# Reading the interface between a minibinder and an AXH domain

The target is the AXH domain-containing protein from Bilateria, possibly a single domain of it: MPHYPPHFLNGSIIAVANGTLKKVEDLTTEDFIESANLSHDLKINVSEVVQMVPITERDTVQLSFTVGPQKIQVTVESTLEHPFFVFNRGWSSYNPTQTLIRYKLKCCQLNIGDLCISLT

The starting binder has 86 residues: MNIEGKHWKDLSKEEKEKYIREMVENIFGDMPELVELYMEIRREFPDDKYDPILQMLIVQGLYSGMTEEEMKKMLREFRRRLRERR

A model of the two together, with the target as the first chain:
């Protein structure tokens, strides 16, 4: 079965940079920054949301971001429930209700102008 | 495992490995190849500072909907970068 049923996302715990243990739902922007600082080989990637266009027939959303100081636009198609970590707001998605159902992750509504961060 | 109030450095090697297996299983279900790759990286690079990095990358993979194979590629890329700096 290639299906991925929801598994125990609520209450999942990881170690963060200072050695403390935190629930995934409780991660903060500082946790991402501190993790990136543990290795020269990681960077925080920052992307600003500039457009969101739902694709109703596919149950997805087309998200457009600008990245870097030259504000290069990148567009991707994502599920509605896909969570992004937003600088100083925390976990957010296009459809927080679906994020809660699939991942058991309470989150905010993703908005135009949000700064999404990730480790690369 | 009850980890409330604990720090990663306070866990024995055996406790860390058990926790890592449980964490991956709780997040993704049974992904034994991903767990073994994580353990390979820990053996090659036995500095505890890499555990928070690897665990954050795994969390990111979960919320990105990555397959076990995609997760393995991400961890192999991180391992490759570590090898280049040795």
């Amino acid at each position: 079965m290639p299906h991925y049923p929801p598994h125990f996302l609520n209450g999942s715990i990881i170690a963060v940079a200072n050695g403390t243990l935190k629930k995934v739902e409780d991660l903060t922007t500082e946790d991402f920054i501190e993790s990136a600082n543990l290795s020269h080989d990681l960077k925080i990637n920052v992307s600003e949301v500039v457009q969101m266009v739902p694709i109703t027939e596919r149950d997805t959303v087309q998200l457009s971001f600008t990245v870097g100081p030259q504000k290069i636009q990148v567009t991707v198609e994502s599920t509605l429930e896909h969570p992004f970590f937003v600088f100083n707001r925390g976990w957010s998605s296009y459809n927080p209700t679906q994020t809660l159902i699939r991942y058991k992750l309470k989150c905010c509504q993703l908005n135009i102008g949000d700064l999404c961060i990730s480790l690369t | 495992m009850n980890i409330e109030g604990k720090h990663w450095k306070d866990l024995s090697k055996e406790e860390k490995e058990k926790y890592i297996r449980e964490m991956v299983e709780n997040i993704f279900g049974d992904m034994p190849e991903l767990v073994e790759l994580y353990m390979e990286i820990r053996r090659e690079f036995p500095d505890d500072k890499y555990d928070p990095i690897l665990q954050m990358l795994i969390v990111q993979g979960l919320y990105s909907g990555m397959t076990e194979e995609e997760m393995k590629k991400m961890l192999r890329e991180f391992r490759r970068r570590l090898r280049e700096r040795r």

The binder's helix 3 lies across a largely nonpolar target surface that includes Ile14, Val24, Leu27, Phe32, Trp91 and Leu119. Its N-terminal loop and helix 1 meet the target stretch from Ile13 to Leu21, while helix 4 reaches the target loop from His40 to Leu42.

Every structure and every effect on binding described here is predicted by computation, not measured. Each variant makes one swap in the incumbent, the best design so far, and is compared with it.

## Helices 3 and 4

Problem: How does M56R, in the middle of the binder's helix 3, fare?

Solution: The calculation strongly disfavors it. Met56 nestles among the target's Ile14, Leu27, Asp31, Phe32 and Leu119, whereas the arginine variant yields no reliable bound structure. Burying a charge in these mostly nonpolar surroundings is probably too costly.

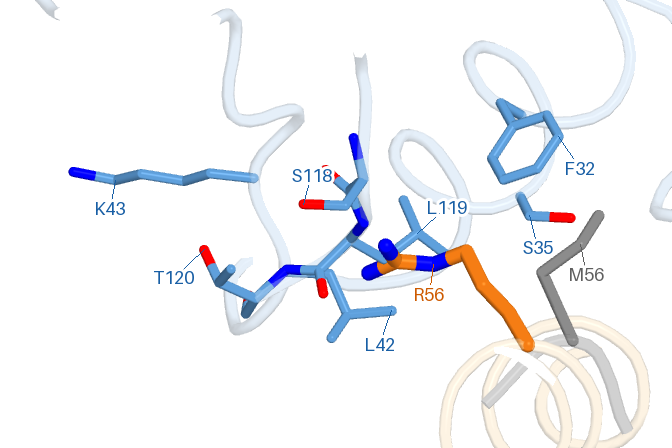
M56R laid onto the earlier pose, with the old side chain gray, the new one orange and target residues, including Phe32 and Leu119, blue. Here and below, any dashes link polar atoms that lie close in one sampled model; the discussion ignores those that don't recur across predictions.

Problem: What follows from R81Y in the binder's helix 4?

Solution: It is disfavored. Like arginine, tyrosine touches the target's Asp41 and hydrogen-bonds to its backbone. It also adds a hydrogen bond to target Ser39, although binder Arg85 loses contact with target His40. A positive charge may suit the acidic Asp41 better than an extra hydrogen bond does.

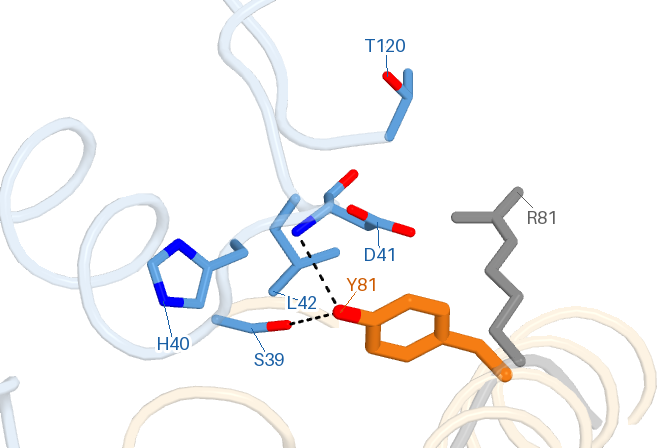
R81Y with target Ser39, His40 and Asp41.

Problem: One turn along the same helix, what does R85T do?

Solution: The calculation is indifferent. Arg85 rests against the target's His40 and Asp41 and forms a salt bridge with the latter, while threonine only grazes Asp41. The bridge seems to contribute little, as is common for ion pairs exposed to water.

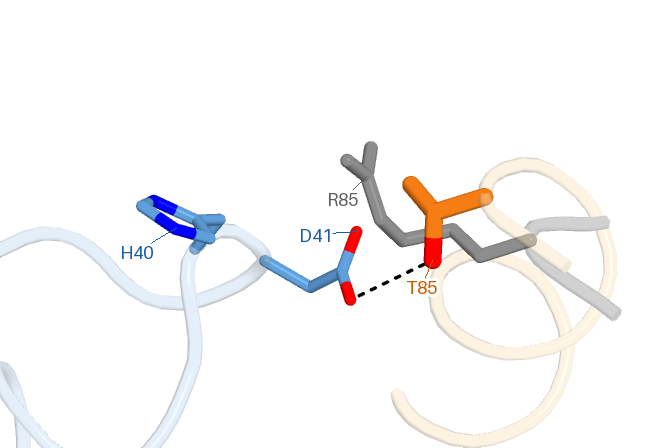
R85T with target His40 and Asp41.

Problem: How does R85M compare with the incumbent?

Solution: It is neither favored nor disfavored. Methionine reaches the target's Asp41 but gives up the salt bridge and the His40 contact, again suggesting that the charge is dispensable. The starting design remains the incumbent.

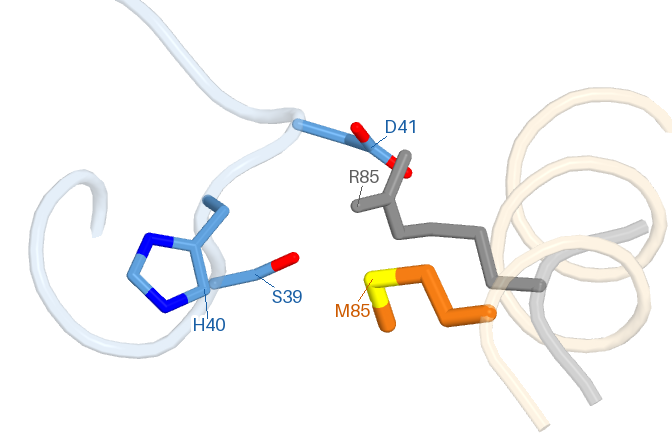
R85M with target Ser39, His40 and Asp41.

Problem: What happens with P52F, early in the binder's helix 3?

Solution: The calculation disfavors the swap. Proline sits against the target's Ala15, Val16, Ala17 and Leu38. Phenylalanine keeps Ala15 and Val16 and extends to Ile14, Leu27, Phe32, Ser35 and Leu119, but the binder shifts, and its Trp8 loses a backbone hydrogen bond to target Gly19. The larger ring apparently finds room at the expense of the fit elsewhere.

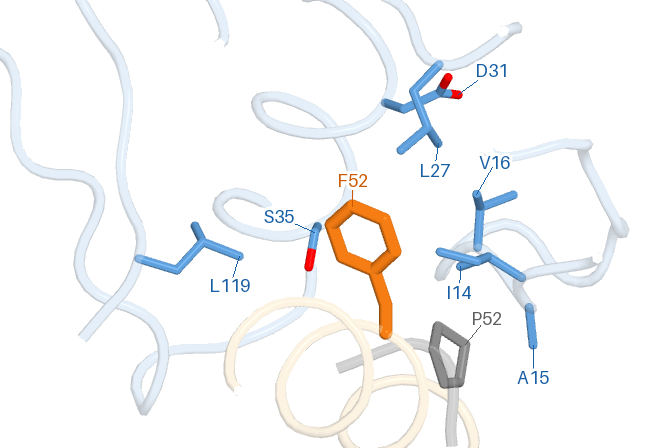
P52F with target Ile14, Ala15, Val16, Leu27 and Leu119.

## The N-terminal loop and the helices beside it

Problem: What is the effect of K9F in the binder's N-terminal loop?

Solution: This variant is favored and becomes the incumbent. Lysine makes no lasting contact with the target, whereas phenylalanine lies against its Asn18 and Gly19. Glycine leaves the backbone exposed, which plausibly offers a flat ring somewhere to rest.

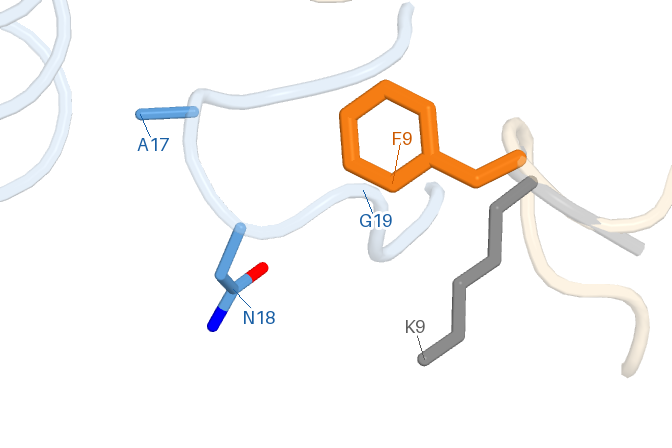
K9F with target Ala17, Asn18 and Gly19.

Problem: How does the calculation treat L57A in the binder's helix 3?

Solution: It disfavors the swap. Leucine and alanine both merely brush the target's Leu119, and binder Ile53 even gains contact with target Ser39. The contacts do not explain the result, though leucine might help support the binder's own fold.

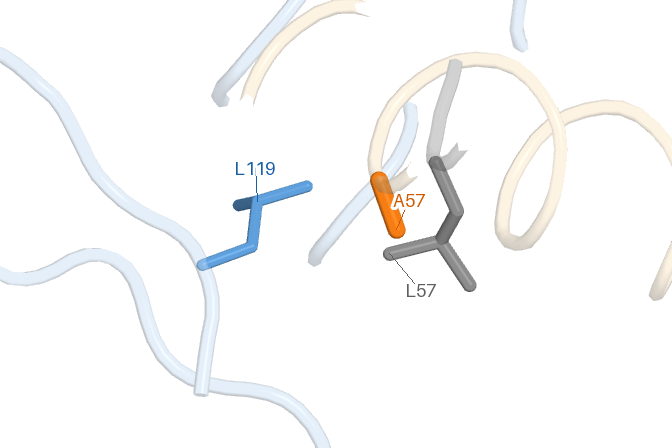
L57A with target Leu119.

Problem: What comes of L62R, farther along the binder's helix 3?

Solution: It is heavily disfavored. Leu62 leans on the target's Leu9, and with arginine the complex cannot be placed with confidence. A charged group is probably a poor substitute in this leucine-to-leucine pairing.

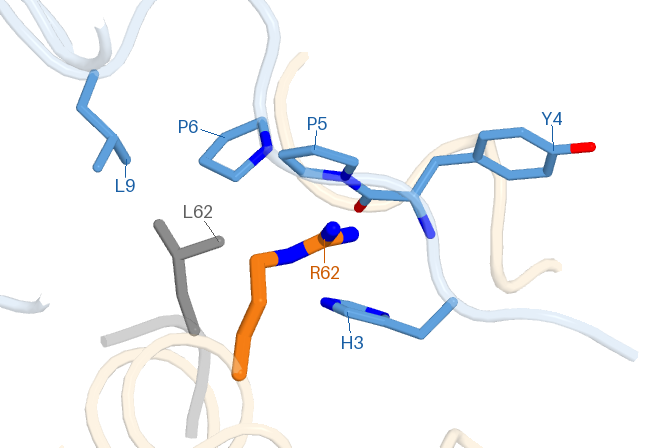
L62R laid onto the earlier pose, with target Tyr4, Pro5, Pro6 and Leu9.

Problem: Back in the binder's N-terminal loop, how does K6I fare?

Solution: The calculation sees essentially no difference, and Lys6 stays. Lysine scarcely reaches the target's Leu21, while isoleucine settles against it. An added nonpolar contact does not necessarily improve a design.

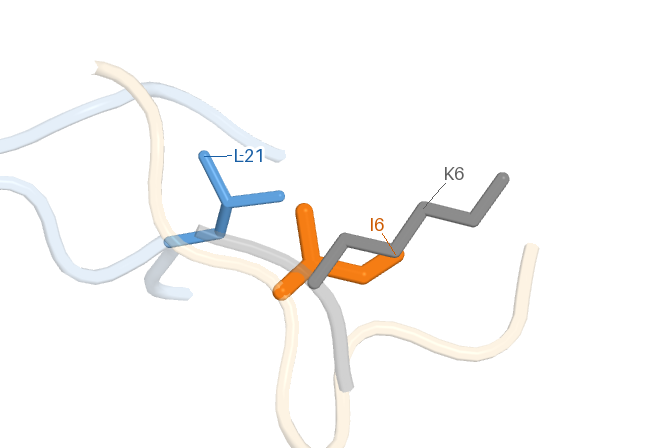
K6I with target Leu21.

Problem: What does H7N do at the next binder position?

Solution: The calculation favors it, so Asn7 joins Phe9 in the incumbent. Histidine hydrogen-bonds to the backbone of target Asn18 and touches Gly19 and Thr20. Asparagine gives up Thr20 but bonds to the backbone of both Asn18 and Gly19, and its compact amide may fit this turn better. Farther away, binder Tyr63 gains contact with target Phe8.

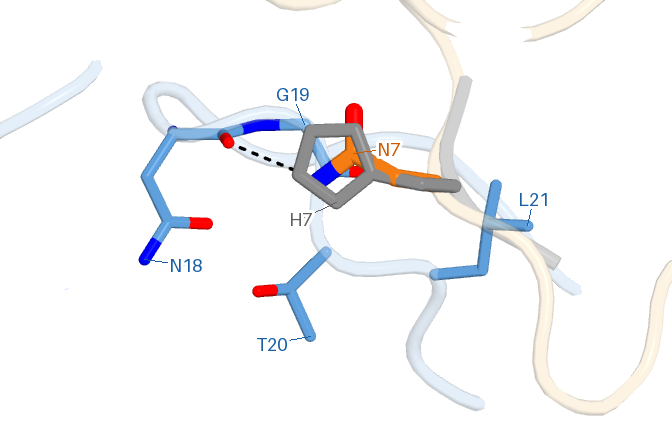
H7N with target Asn18, Gly19 and Thr20.

Problem: What results from R21E, a charge reversal in the binder's helix 1?

Solution: It is favored and carried forward. Neither side chain makes steady contact with the target, so the effect is presumably indirect, perhaps through the binder's charge balance. Binder Tyr19 gains hydrogen bonds to the backbone of target Ile14 and Ala15, and binder Lys49 meets target Leu38. Other contacts fade, including binder Ile53 with target Leu42, and no clear cause emerges.

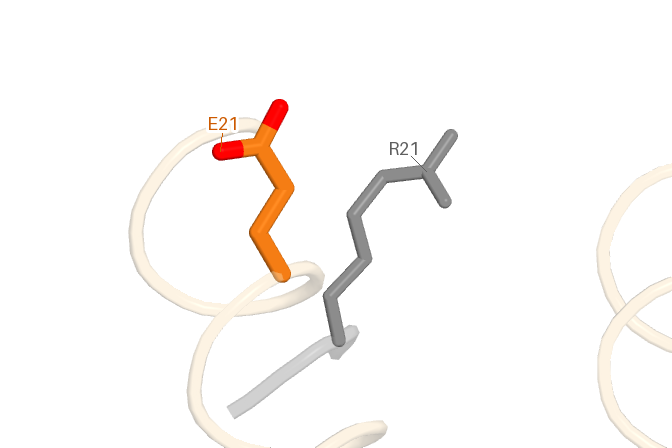
R21E with the old binder laid onto the new pose and no target residue near enough to draw.

## The binder's face toward the target's N-terminus

Problem: How does G65S fare in the loop after the binder's helix 3?

Solution: The calculation comes down strongly against it. Glycine lightly touches the target's His3 and His82, while serine contacts Pro2 and hydrogen-bonds to His82. Elsewhere, binder Lys49 and Leu57 lose their contacts with target Leu38 and Leu119. Glycine often adopts backbone angles that strain other residues, so serine may distort this turn.

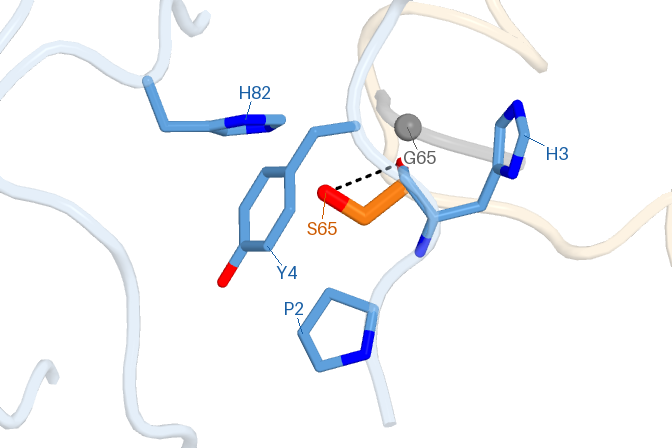
G65S with target Pro2, His3 and His82.

Problem: What does L62R do now that the incumbent carries K9F+H7N+R21E?

Solution: Once again it is strongly disfavored. The leucine's contact with target Leu9 gives way to a complex with no dependable arrangement. The intervening swaps do not make the arginine tolerable.

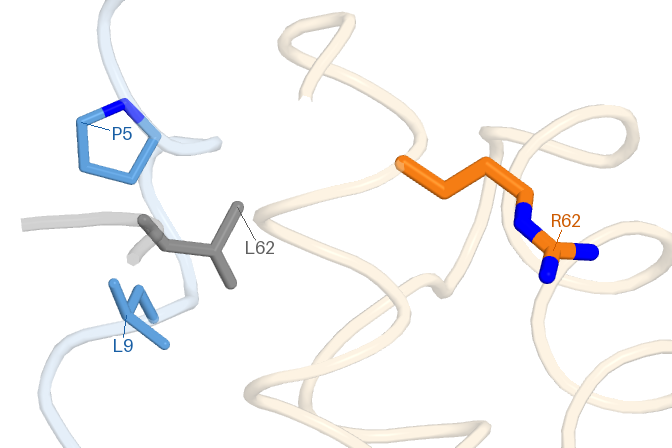
L62R laid onto the earlier pose, with target Pro5 and Leu9.

Problem: What is the outcome of M31A, in a binder loop following helix 1?

Solution: The variant is disfavored. Methionine lies against the target's His3, and alanine makes no lasting contact. Binder Tyr19 also loses contacts along target Ile13 to Ala15. The long side chain probably helps seat this edge of the binder.

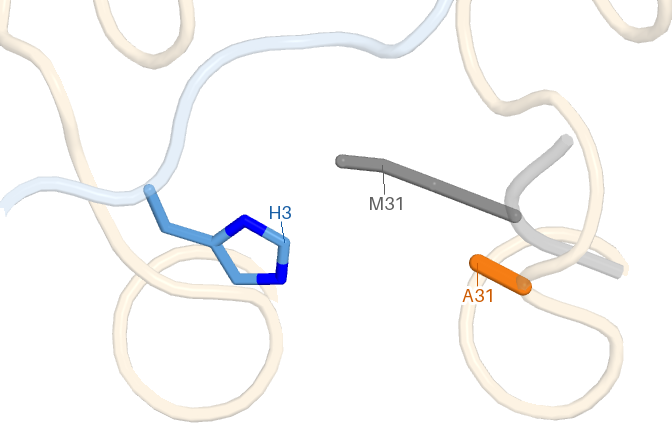
M31A with target His3.

Problem: How does Y63L fare at the end of the binder's helix 3?

Solution: The calculation strongly disfavors it. Tyr63 fits among the target's Leu9, Val24, Pro83, Trp91, Tyr103 and Leu105. Leucine keeps Leu9 and Trp91 but otherwise turns toward Tyr4 and Phe8, apparently leaving much of the pocket unfilled.

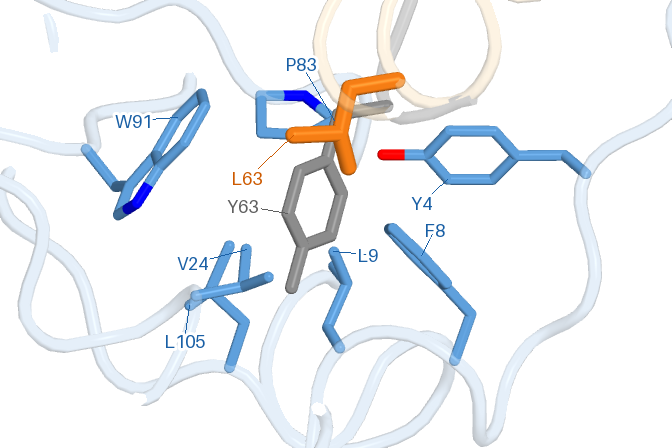
Y63L with target Tyr4, Phe8, Leu9, Val24, Pro83 and Trp91.

Problem: What about Y63F at the same binder position?

Solution: This too is strongly disfavored. Phenylalanine retains the target's Val24, Pro83, Trp91 and Leu105 but loses Leu9 and Tyr103. Taken with the leucine result, this suggests that the pocket needs tyrosine's full reach or polar tip, although no hydrogen bond from the hydroxyl is identified.

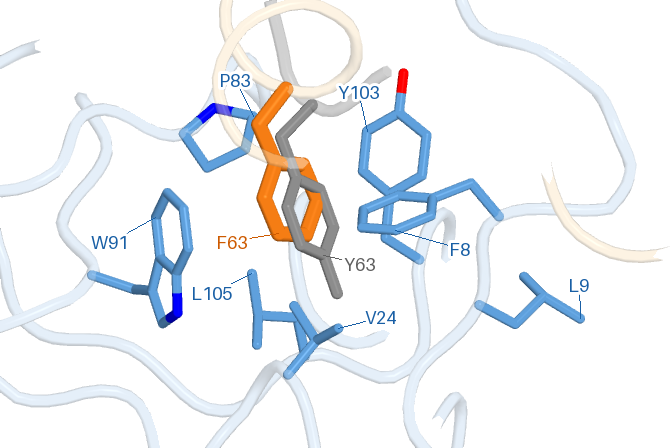
Y63F with target Leu9, Val24, Pro83, Trp91, Tyr103 and Leu105.

## The flanking helices

Problem: What does R85Y do in the binder's helix 4?

Solution: The calculation disfavors it. Tyrosine trades the salt bridge to target Asp41 for packing against His40 and Asp41. Threonine and methionine gave up that bridge harmlessly in an earlier incumbent, so the bulky ring is the likelier cause. It may nudge helix 3, where binder Lys49 and Ile53 lose target Leu38 and Ser39, although Ile53 regains Leu42.

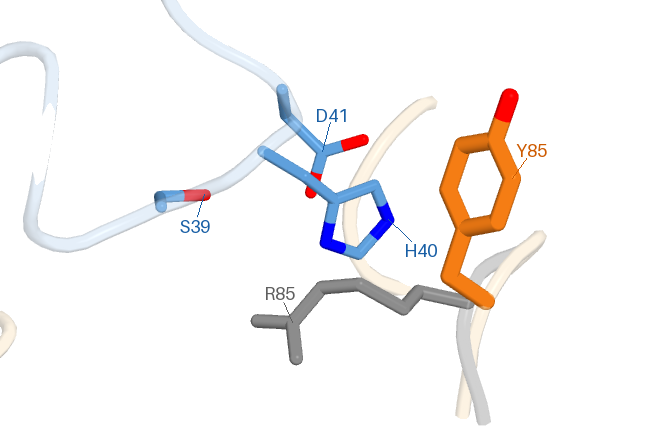
R85Y with target Ser39, His40 and Asp41.

Problem: What is the effect of Y19F in the binder's helix 1?

Solution: It is favored and becomes the incumbent. Tyrosine hydrogen-bonds to the backbone of the target's Ile13, Ile14 and Ala15. Phenylalanine cannot, but it keeps the packing against Ile13, Ile14 and Leu21. Those bonds may not repay the cost of pulling a hydroxyl out of water. Their loss in several disfavored variants is therefore unlikely to explain those results by itself.

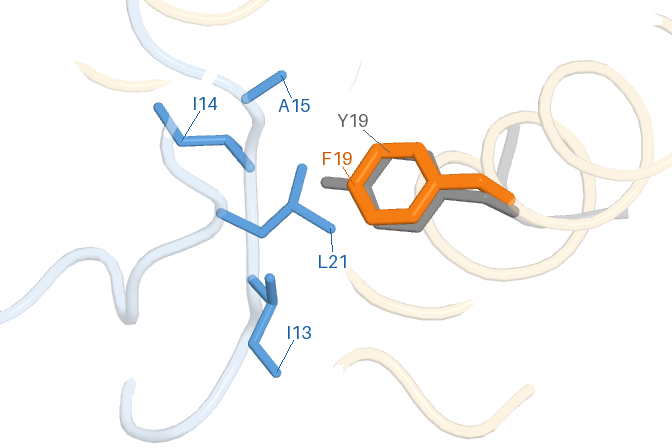
Y19F with target Ile13, Ile14, Ala15 and Leu21.

## What this target wants

The best design carries H7N+K9F+Y19F+R21E, has a confidently predicted interface and is strongly favored over the start: MNIEGKNWFDLSKEEKEKFIEEMVENIFGDMPELVELYMEIRREFPDDKYDPILQMLIVQGLYSGMTEEEMKKMLREFRRRLRERR

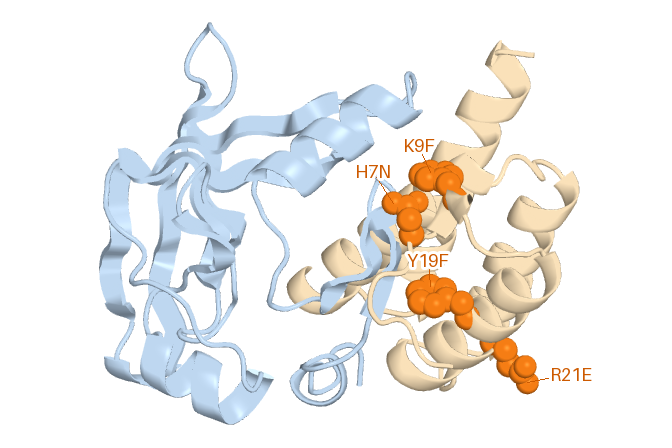
The whole final complex, with the target pale blue, the binder pale orange and side chains that differ from the start as orange spheres.

The predictions favor an interface carried by the binder's helix 3. They call for nonpolar side chains at binder Met56, beside target Phe32 and Leu119, and at binder Leu62, against target Leu9. The pocket by target Trp91 prefers tyrosine at binder position 63. Binder Gln55 and Gln60 hydrogen-bond to the target backbone, but their importance is untested.

Along the target's Ile13 to Leu21, the calculation favors a small amide at binder position 7 and phenylalanine at binder positions 9 and 19. Away from the contact surface, it prefers glutamate to arginine at binder position 21. It also supports keeping the binder's Met31, Pro52, Leu57, Gly65 and Arg81, while positions 6 and 85 allow some latitude.

On these predictions, the binder should avoid arginine at 56 or 62, large rings at 52, 81 or 85, alanine at 31 or 57, leucine or phenylalanine at 63, and serine at 65. An added contact or hydrogen bond is expected to help only when the side chain suits its surroundings and leaves the rest of the interface seated.